# Mutating a nanobody against a DUF4258 protein

The starting design was a 115-residue nanobody set against a DUF4258 domain-containing protein from unclassified Betaproteobacteria.

Target: MEVAAMATYFTEHARARMQQRGISAAAIDMLLSYGRTSHDHHGGEIVFFDKAARERLAKQDPAAARLARTYAVLGSDGMVVTVGHRYRRIRH

Starting nanobody: QVQLQESGGGLVQAGGSLRLSCAASGSVSRLPMMTWYRQAPGKQREWVATMFILSSPQYASSVEGRFTLSRDNAKNTVYLQMNSLKPEDTAVYYCNLRQFGREYWGQGTQVTVSS

Modelled complex:
Amino acid sequence: MEVAAMATYFTEHARARMQQRGISAAAIDMLLSYGRTSHDHHGGEIVFFDKAARERLAKQDPAAARLARTYAVLGSDGMVVTVGHRYRRIRH
Amino acid sequence: QVQLQESGGGLVQAGGSLRLSCAASGSVSRLPMMTWYRQAPGKQREWVATMFILSSPQYASSVEGRFTLSRDNAKNTVYLQMNSLKPEDTAVYYCNLRQFGREYWGQGTQVTVSS
Repeated sequence: MEVAAMATYFTEHARARMQQRGISAAAIDMLLSYGRTSHDHHGGEIVFFDKAARERLAKQDPAAARLARTYAVLGSDGMVVTVGHRYRRIRH
Repeated sequence: QVQLQESGGGLVQAGGSLRLSCAASGSVSRLPMMTWYRQAPGKQREWVATMFILSSPQYASSVEGRFTLSRDNAKNTVYLQMNSLKPEDTAVYYCNLRQFGREYWGQGTQVTVSS
């Protein structure tokens, strides 16, 4: 059940941001599977598609290329704290 | 460094059931894309089913309706419930995890379906 999985893996805030920003379950599944993590200076982790991953997504499915700006922030317990679309470079 | 351990294979009569397990250990986050493949002797490995966190699982047409994926998050384990087994389901079954751009494979578990 998608609702139970959402509560298990995502904070209320992250779930609200998915709805507000039109970020699909498929985009998040792809992000967690193929994305790269980067440590931020505040103890969290950002998951995002690097250039190589974005290129692979575009080859496999040109429509998936628009999802390539999706990112997620993970808390120290591994929960997804928020999600969004990057409009600028993610720090590495 | 993730290790995957398959279990639950064995010998079963046609029409029977088995449940395979794929237990993950090590630097496991969420098991975001767990896939079962199978390989019969002399044949190429074929895709069986894929479990995601959020999206509905997907199944090969040859097993749809008979095989069901599930997960137990407390044990970091994904299960493949195989019902109505047929001799053509005989194969070594492998689990695969894709997580944060890396791919991991288990050692495989043998399933043999006798007629």

Numbering runs sequentially along each chain, without an antibody scheme. All structures and binding outcomes here were computed, not measured.

The nanobody sat with all three CDR loops against the target helix carrying Asp29, Leu32 and Ser33. CDR1 also reached target Tyr9, CDR2 hydrogen-bonded to Asp29, and CDR3 made backbone hydrogen bonds with Leu32 and Ser33. Each trial mutated the incumbent, the best design so far.

## Trial 1: F52L+G101R

Binder Phe52 lay against target Asp29, and binder Gly101 bonded backbone to backbone with Ser33. Predicted affinity was far lower, and no reliable pose emerged. Arginine may have crowded a close backbone approach, though either mutation could be responsible.

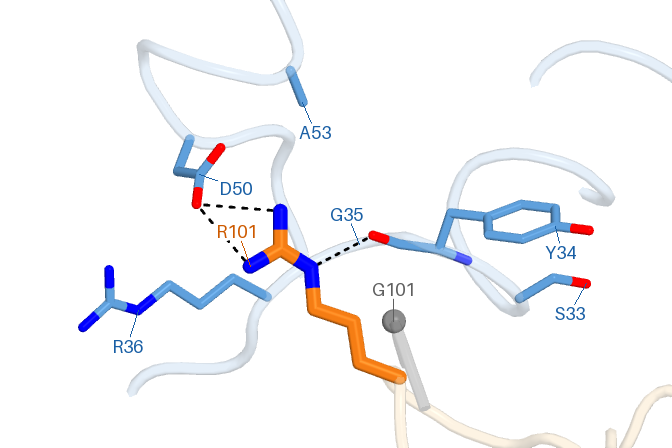
G101R near target Ser33, Tyr34 and Gly35, with the old side chain gray, the new one orange and target residues blue. Each close-up shows one of several predicted models, with close polar atoms joined by dashes; the text counts only contacts that most of the models share.

## Trial 2: R30D+S55A

Binder Arg30 touched target Tyr9 and Gly78, while Ser55 hydrogen-bonded to target Asp29. The pair was predicted to diminish binding sharply, leaving the pose uncertain. Losing the serine hydroxyl and placing a carboxylate near nonpolar surface were both plausible causes.

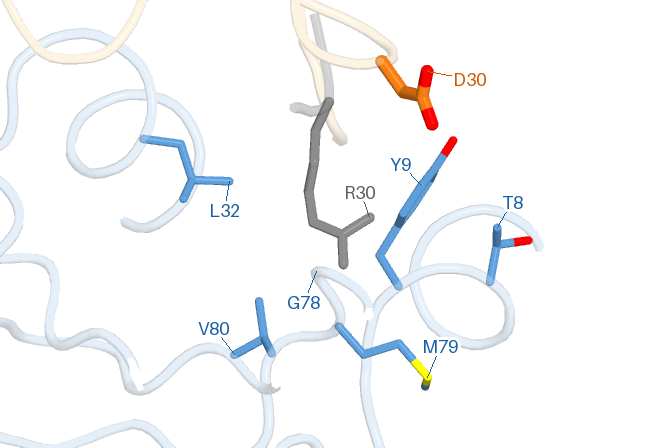
R30D near target Tyr9, Leu32, Gly78 and Val80.

## Trial 3: R30F+F100L

Binder Arg30 rested on target Tyr9 and Gly78, and Phe100 covered target Leu32, Thr37, Val47 and Leu74. Predicted affinity was far higher, and this became the incumbent. Phe30 met Tyr9, Leu32, Leu74 and Val80, while Leu100 gave up Leu74 but kept its backbone bonds. An aromatic ring probably suited this hydrophobic patch better than a charge, although neither mutation was tested alone.

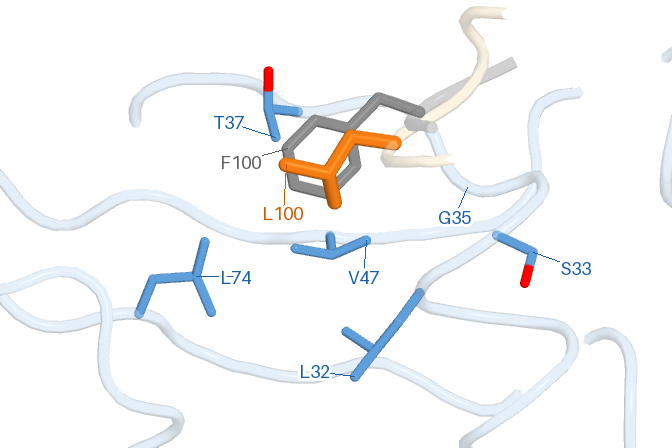
F100L among target Leu32, Thr37, Val47 and Leu74.

## Trial 4: F30Y+P32Q

Binder Phe30 occupied that patch, and Pro32 touched target Leu32 and Ser33. Predicted affinity fell. Gln32 added hydrogen bonds to target Asp29 and Ser33, but Tyr30 retained only Tyr9. The new bonds apparently could not repay the lost hydrophobic packing.

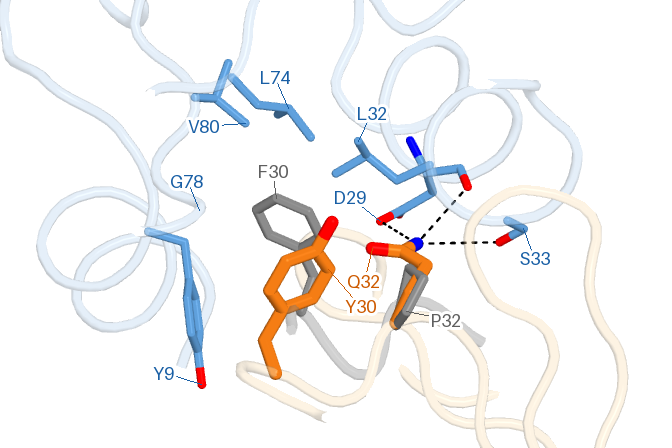
F30Y+P32Q near target Tyr9, Asp29, Leu32 and Ser33.

## Trial 5: Q99E+L100A

Binder Gln99 only grazed the target, whereas Leu100 nestled against target Leu32, Thr37 and Val47. Binding was predicted to diminish greatly. Glu99 stayed peripheral, and Ala100 kept the backbone bonds but lost the packing, suggesting those bonds alone were insufficient.

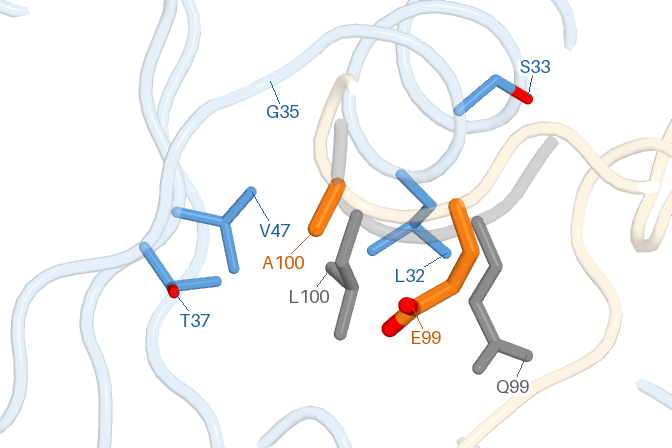
Q99E+L100A near target Leu32, Ser33, Thr37 and Val47.

## Trial 6: S56D+L100I

Binder Ser56 brushed target Glu2, and Leu100 supplied both packing and backbone bonds. Predicted affinity dropped steeply. Asp56 made no lasting contact, while Ile100 packed only on target Thr37 and lost the Ser33 bond. Branching near the backbone may have fitted poorly, or Glu2 may have repelled the aspartate.

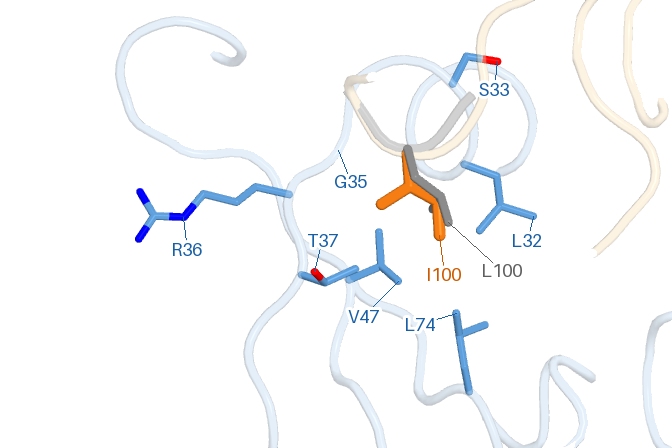
L100I near target Leu32, Ser33, Thr37 and Val47.

## Trial 7: I53L+S55T

Binder Ile53 touched target Tyr9 and Asp29, and both it and Ser55 hydrogen-bonded to Asp29. The pair was predicted to boost binding and joined the incumbent. Leu53 reached target Ala5, Tyr9 and Phe10, while Thr55 added packing on Ala25 and Ala26. The likely benefit was extra nonpolar contact with the Asp29 bonds intact.

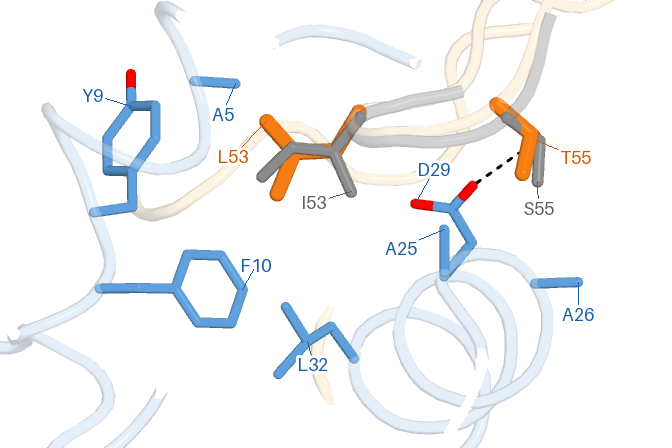
I53L+S55T near target Ala5, Tyr9, Phe10, Ala25, Ala26 and Asp29.

## Trial 8: F52R+L100Y

Binder Phe52 leaned on target Asp29, and Leu100 on target Leu32, Thr37 and Val47. Predicted affinity was lower. Both replacements kept the same partners, with no salt bridge appearing for Arg52, so the contacts did not explain the loss.

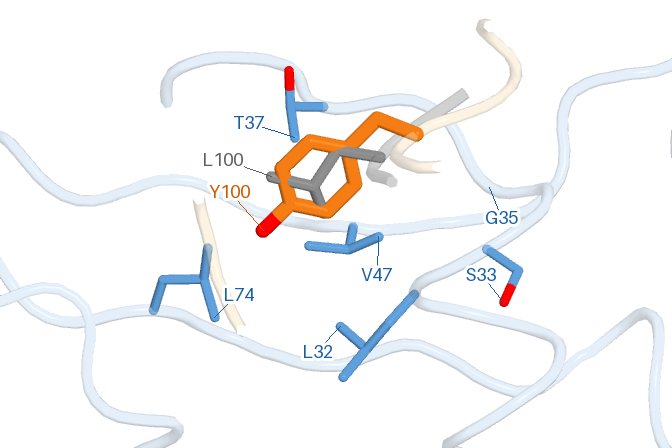
L100Y near target Leu32, Thr37, Val47 and Leu74.

## Trial 9: S29N+M33Q

Binder Ser29 skimmed target Tyr9, and Met33 lay across target Ser33 and Tyr34. Predicted affinity was essentially unchanged, so the incumbent stayed. Asn29 remained marginal, while Gln33 hydrogen-bonded to both of methionine's partners, perhaps merely replacing bonds to water.

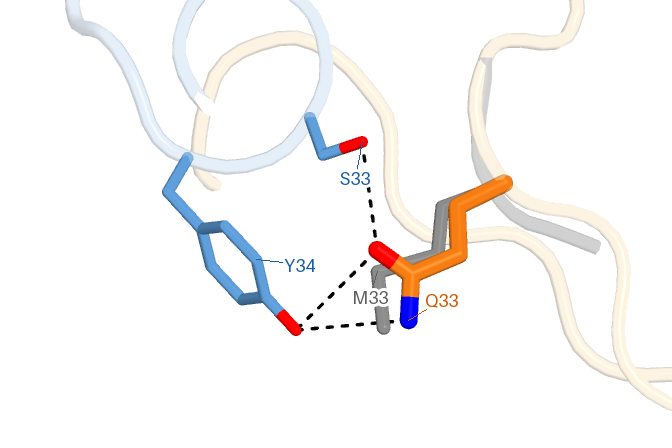
M33Q beside target Ser33 and Tyr34.

## Trial 10: M33Q+R98Q

Binder Met33 and Arg98 both touched target Tyr34, with Met33 also on Ser33. Predicted binding held level. Gln33 hydrogen-bonded to those two residues and Gln98 packed against them, suggesting that this edge did not need arginine's charge.

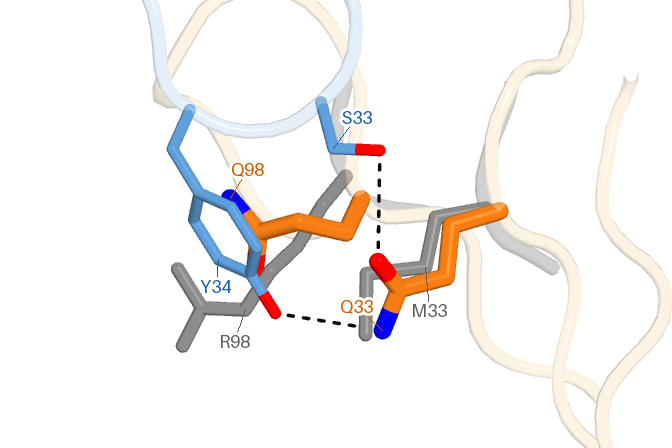
M33Q+R98Q beside target Ser33 and Tyr34.

## Trial 11: L54Y+T55K

Binder Leu54 sat among target Met6, Phe10, Ala25, Ile28 and Asp29, and Thr55 hydrogen-bonded to Asp29. These mutations were predicted to diminish binding severely, and no dependable pose was found. The larger side chains may have overfilled a snug site.

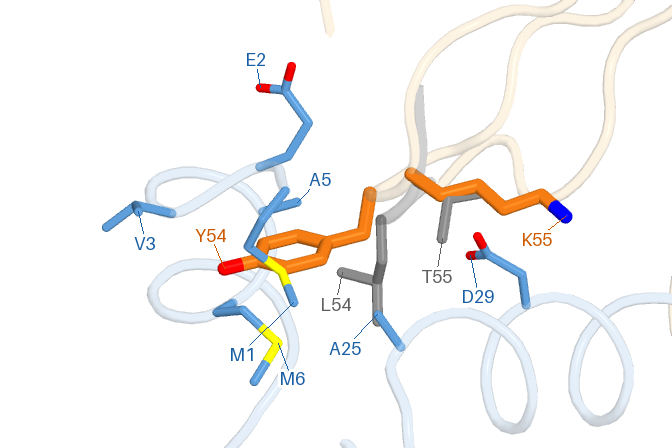
L54Y+T55K laid onto the incumbent's pose, near target Glu2, Met6, Ala25 and Asp29.

## Trial 12: P32A+M33Q

Binder Pro32 touched target Leu32 and Ser33, next to Met33 on Ser33 and Tyr34. Predicted affinity stayed about the same. Ala32 kept Leu32, Gln33 hydrogen-bonded to Tyr34, and binder Asn73 bonded to target Tyr9, while Phe30 lost target Val80. These small shifts seemingly balanced out.

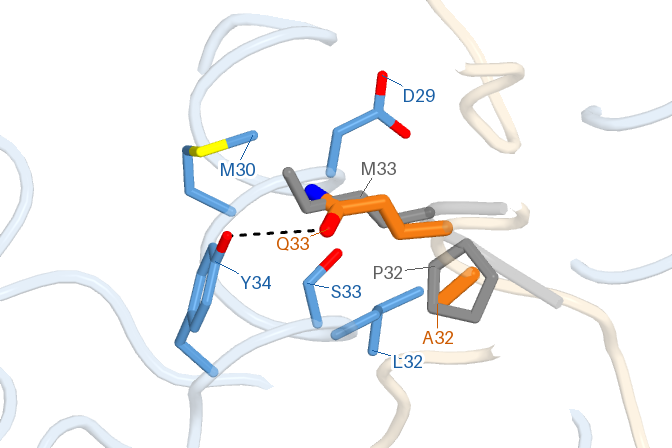
P32A+M33Q near target Leu32, Ser33 and Tyr34.

## Trial 13: P32A+L53V

Binder Pro32 rested on target Leu32 and Ser33, and Leu53 spanned target Ala5, Tyr9 and Phe10. The result was lower predicted affinity. Val53 packed only on Tyr9, Ala32 only on Leu32, and binder Phe30 slipped off Leu74 and Val80. Since P32A had been tolerated alongside M33Q, valine's shorter reach was the likelier cause.

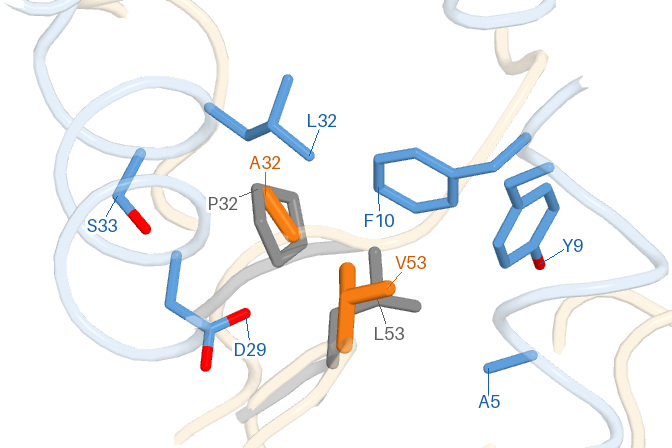
P32A+L53V near target Ala5, Tyr9, Phe10 and Leu32.

## Trial 14: T55K+L100T

Binder Thr55 offered its hydroxyl to target Asp29, and Leu100 covered target Leu32, Thr37 and Val47. Predicted affinity was much lower. Despite its opposite charge, Lys55 bonded to Asp29 only through its backbone, and Thr100 packed only on Thr37. Both losses probably mattered.

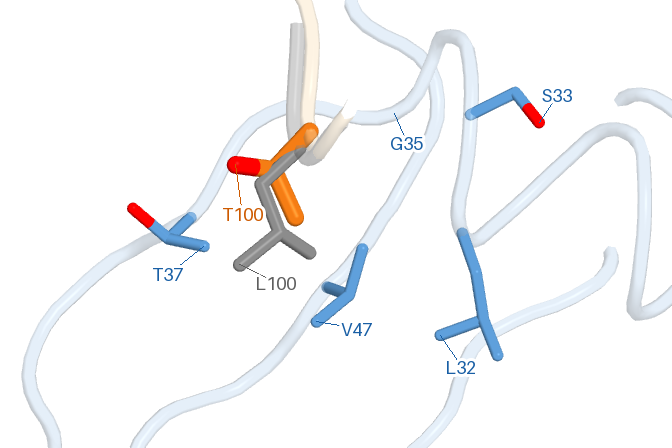
L100T near target Leu32, Thr37 and Val47.

## Trial 15: S29N+R98Q

Binder Ser29 had slight contact with target Tyr9, and Arg98 lay on target Tyr34. Predicted binding showed little change. Asn29 still hardly engaged, and Gln98 touched Ser33 and Tyr34, again suggesting tolerant positions.

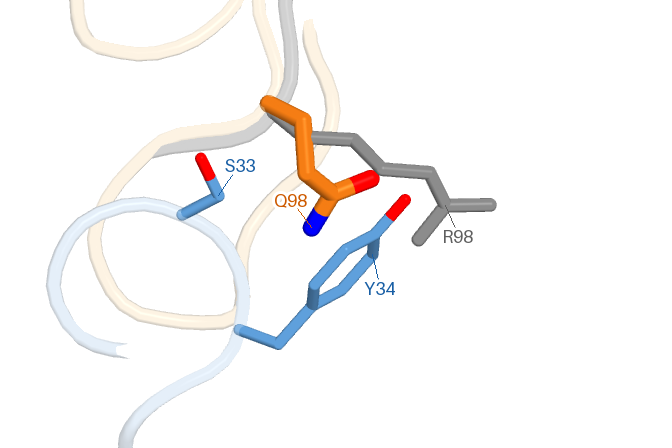
R98Q beside target Ser33 and Tyr34.

## Trial 16: L54T+L100I

Binder Leu54 filled the site around target Met6, Phe10 and Ile28, while Leu100 met target Leu32, Thr37 and Val47. The pair was predicted to diminish binding substantially. Thr54 gained hydrogen bonds to Ala25 and Asp29 but stopped packing on them and on Ile28. Ile100 kept leucine's contacts this time, pointing toward position 54, although both isoleucine variants fared poorly.

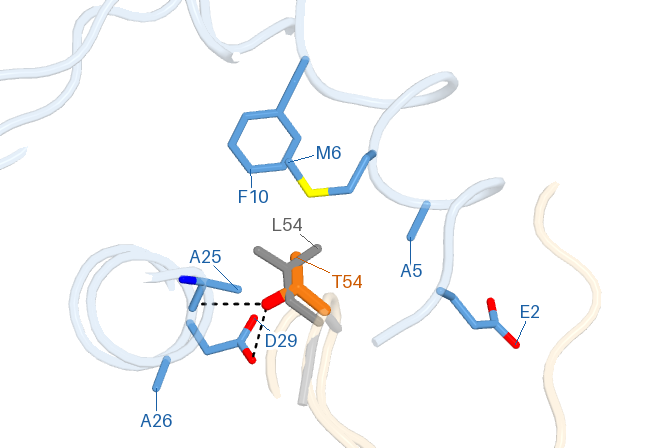
L54T near target Met6, Phe10, Ala25 and Asp29.

## What this target wants

The best design came from trial 7 and carried R30F+I53L+S55T+F100L. Its predicted affinity was far higher than the starting design's, and its interface was confidently modelled.

Final nanobody: QVQLQESGGGLVQAGGSLRLSCAASGSVSFLPMMTWYRQAPGKQREWVATMFLLTSPQYASSVEGRFTLSRDNAKNTVYLQMNSLKPEDTAVYYCNLRQLGREYWGQGTQVTVSS

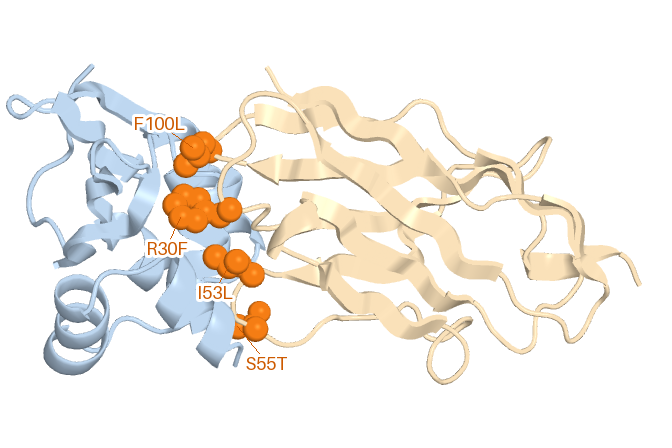
The final complex, with the target pale blue, the binder pale orange and side chains that differ from the start as orange spheres.

The predictions favored hydrophobic side chains at four binder positions: Phe30 on target Tyr9, Leu32, Leu74 and Val80; Leu53 on Ala5, Tyr9 and Phe10; Leu54 among Met6, Phe10, Ala25 and Ile28; and Leu100 on Leu32, Thr37 and Val47. They also favored a small hydroxyl-bearing residue at binder position 55 facing target Asp29, and preserving the backbone bonds from CDR2 to Asp29 and from binder Leu100 and Gly101 to the target's Leu32–Gly35 stretch.

Binder positions 29, 33 and 98 tolerated polar amides without predicted gain. Because mutations came in pairs, individual blame remained uncertain, but the predictions argued against shortening those leucines, adding polarity at the hydrophobic positions, or placing long positive side chains at 52, 55 or 101. Extra hydrogen bonds did not make up for lost packing.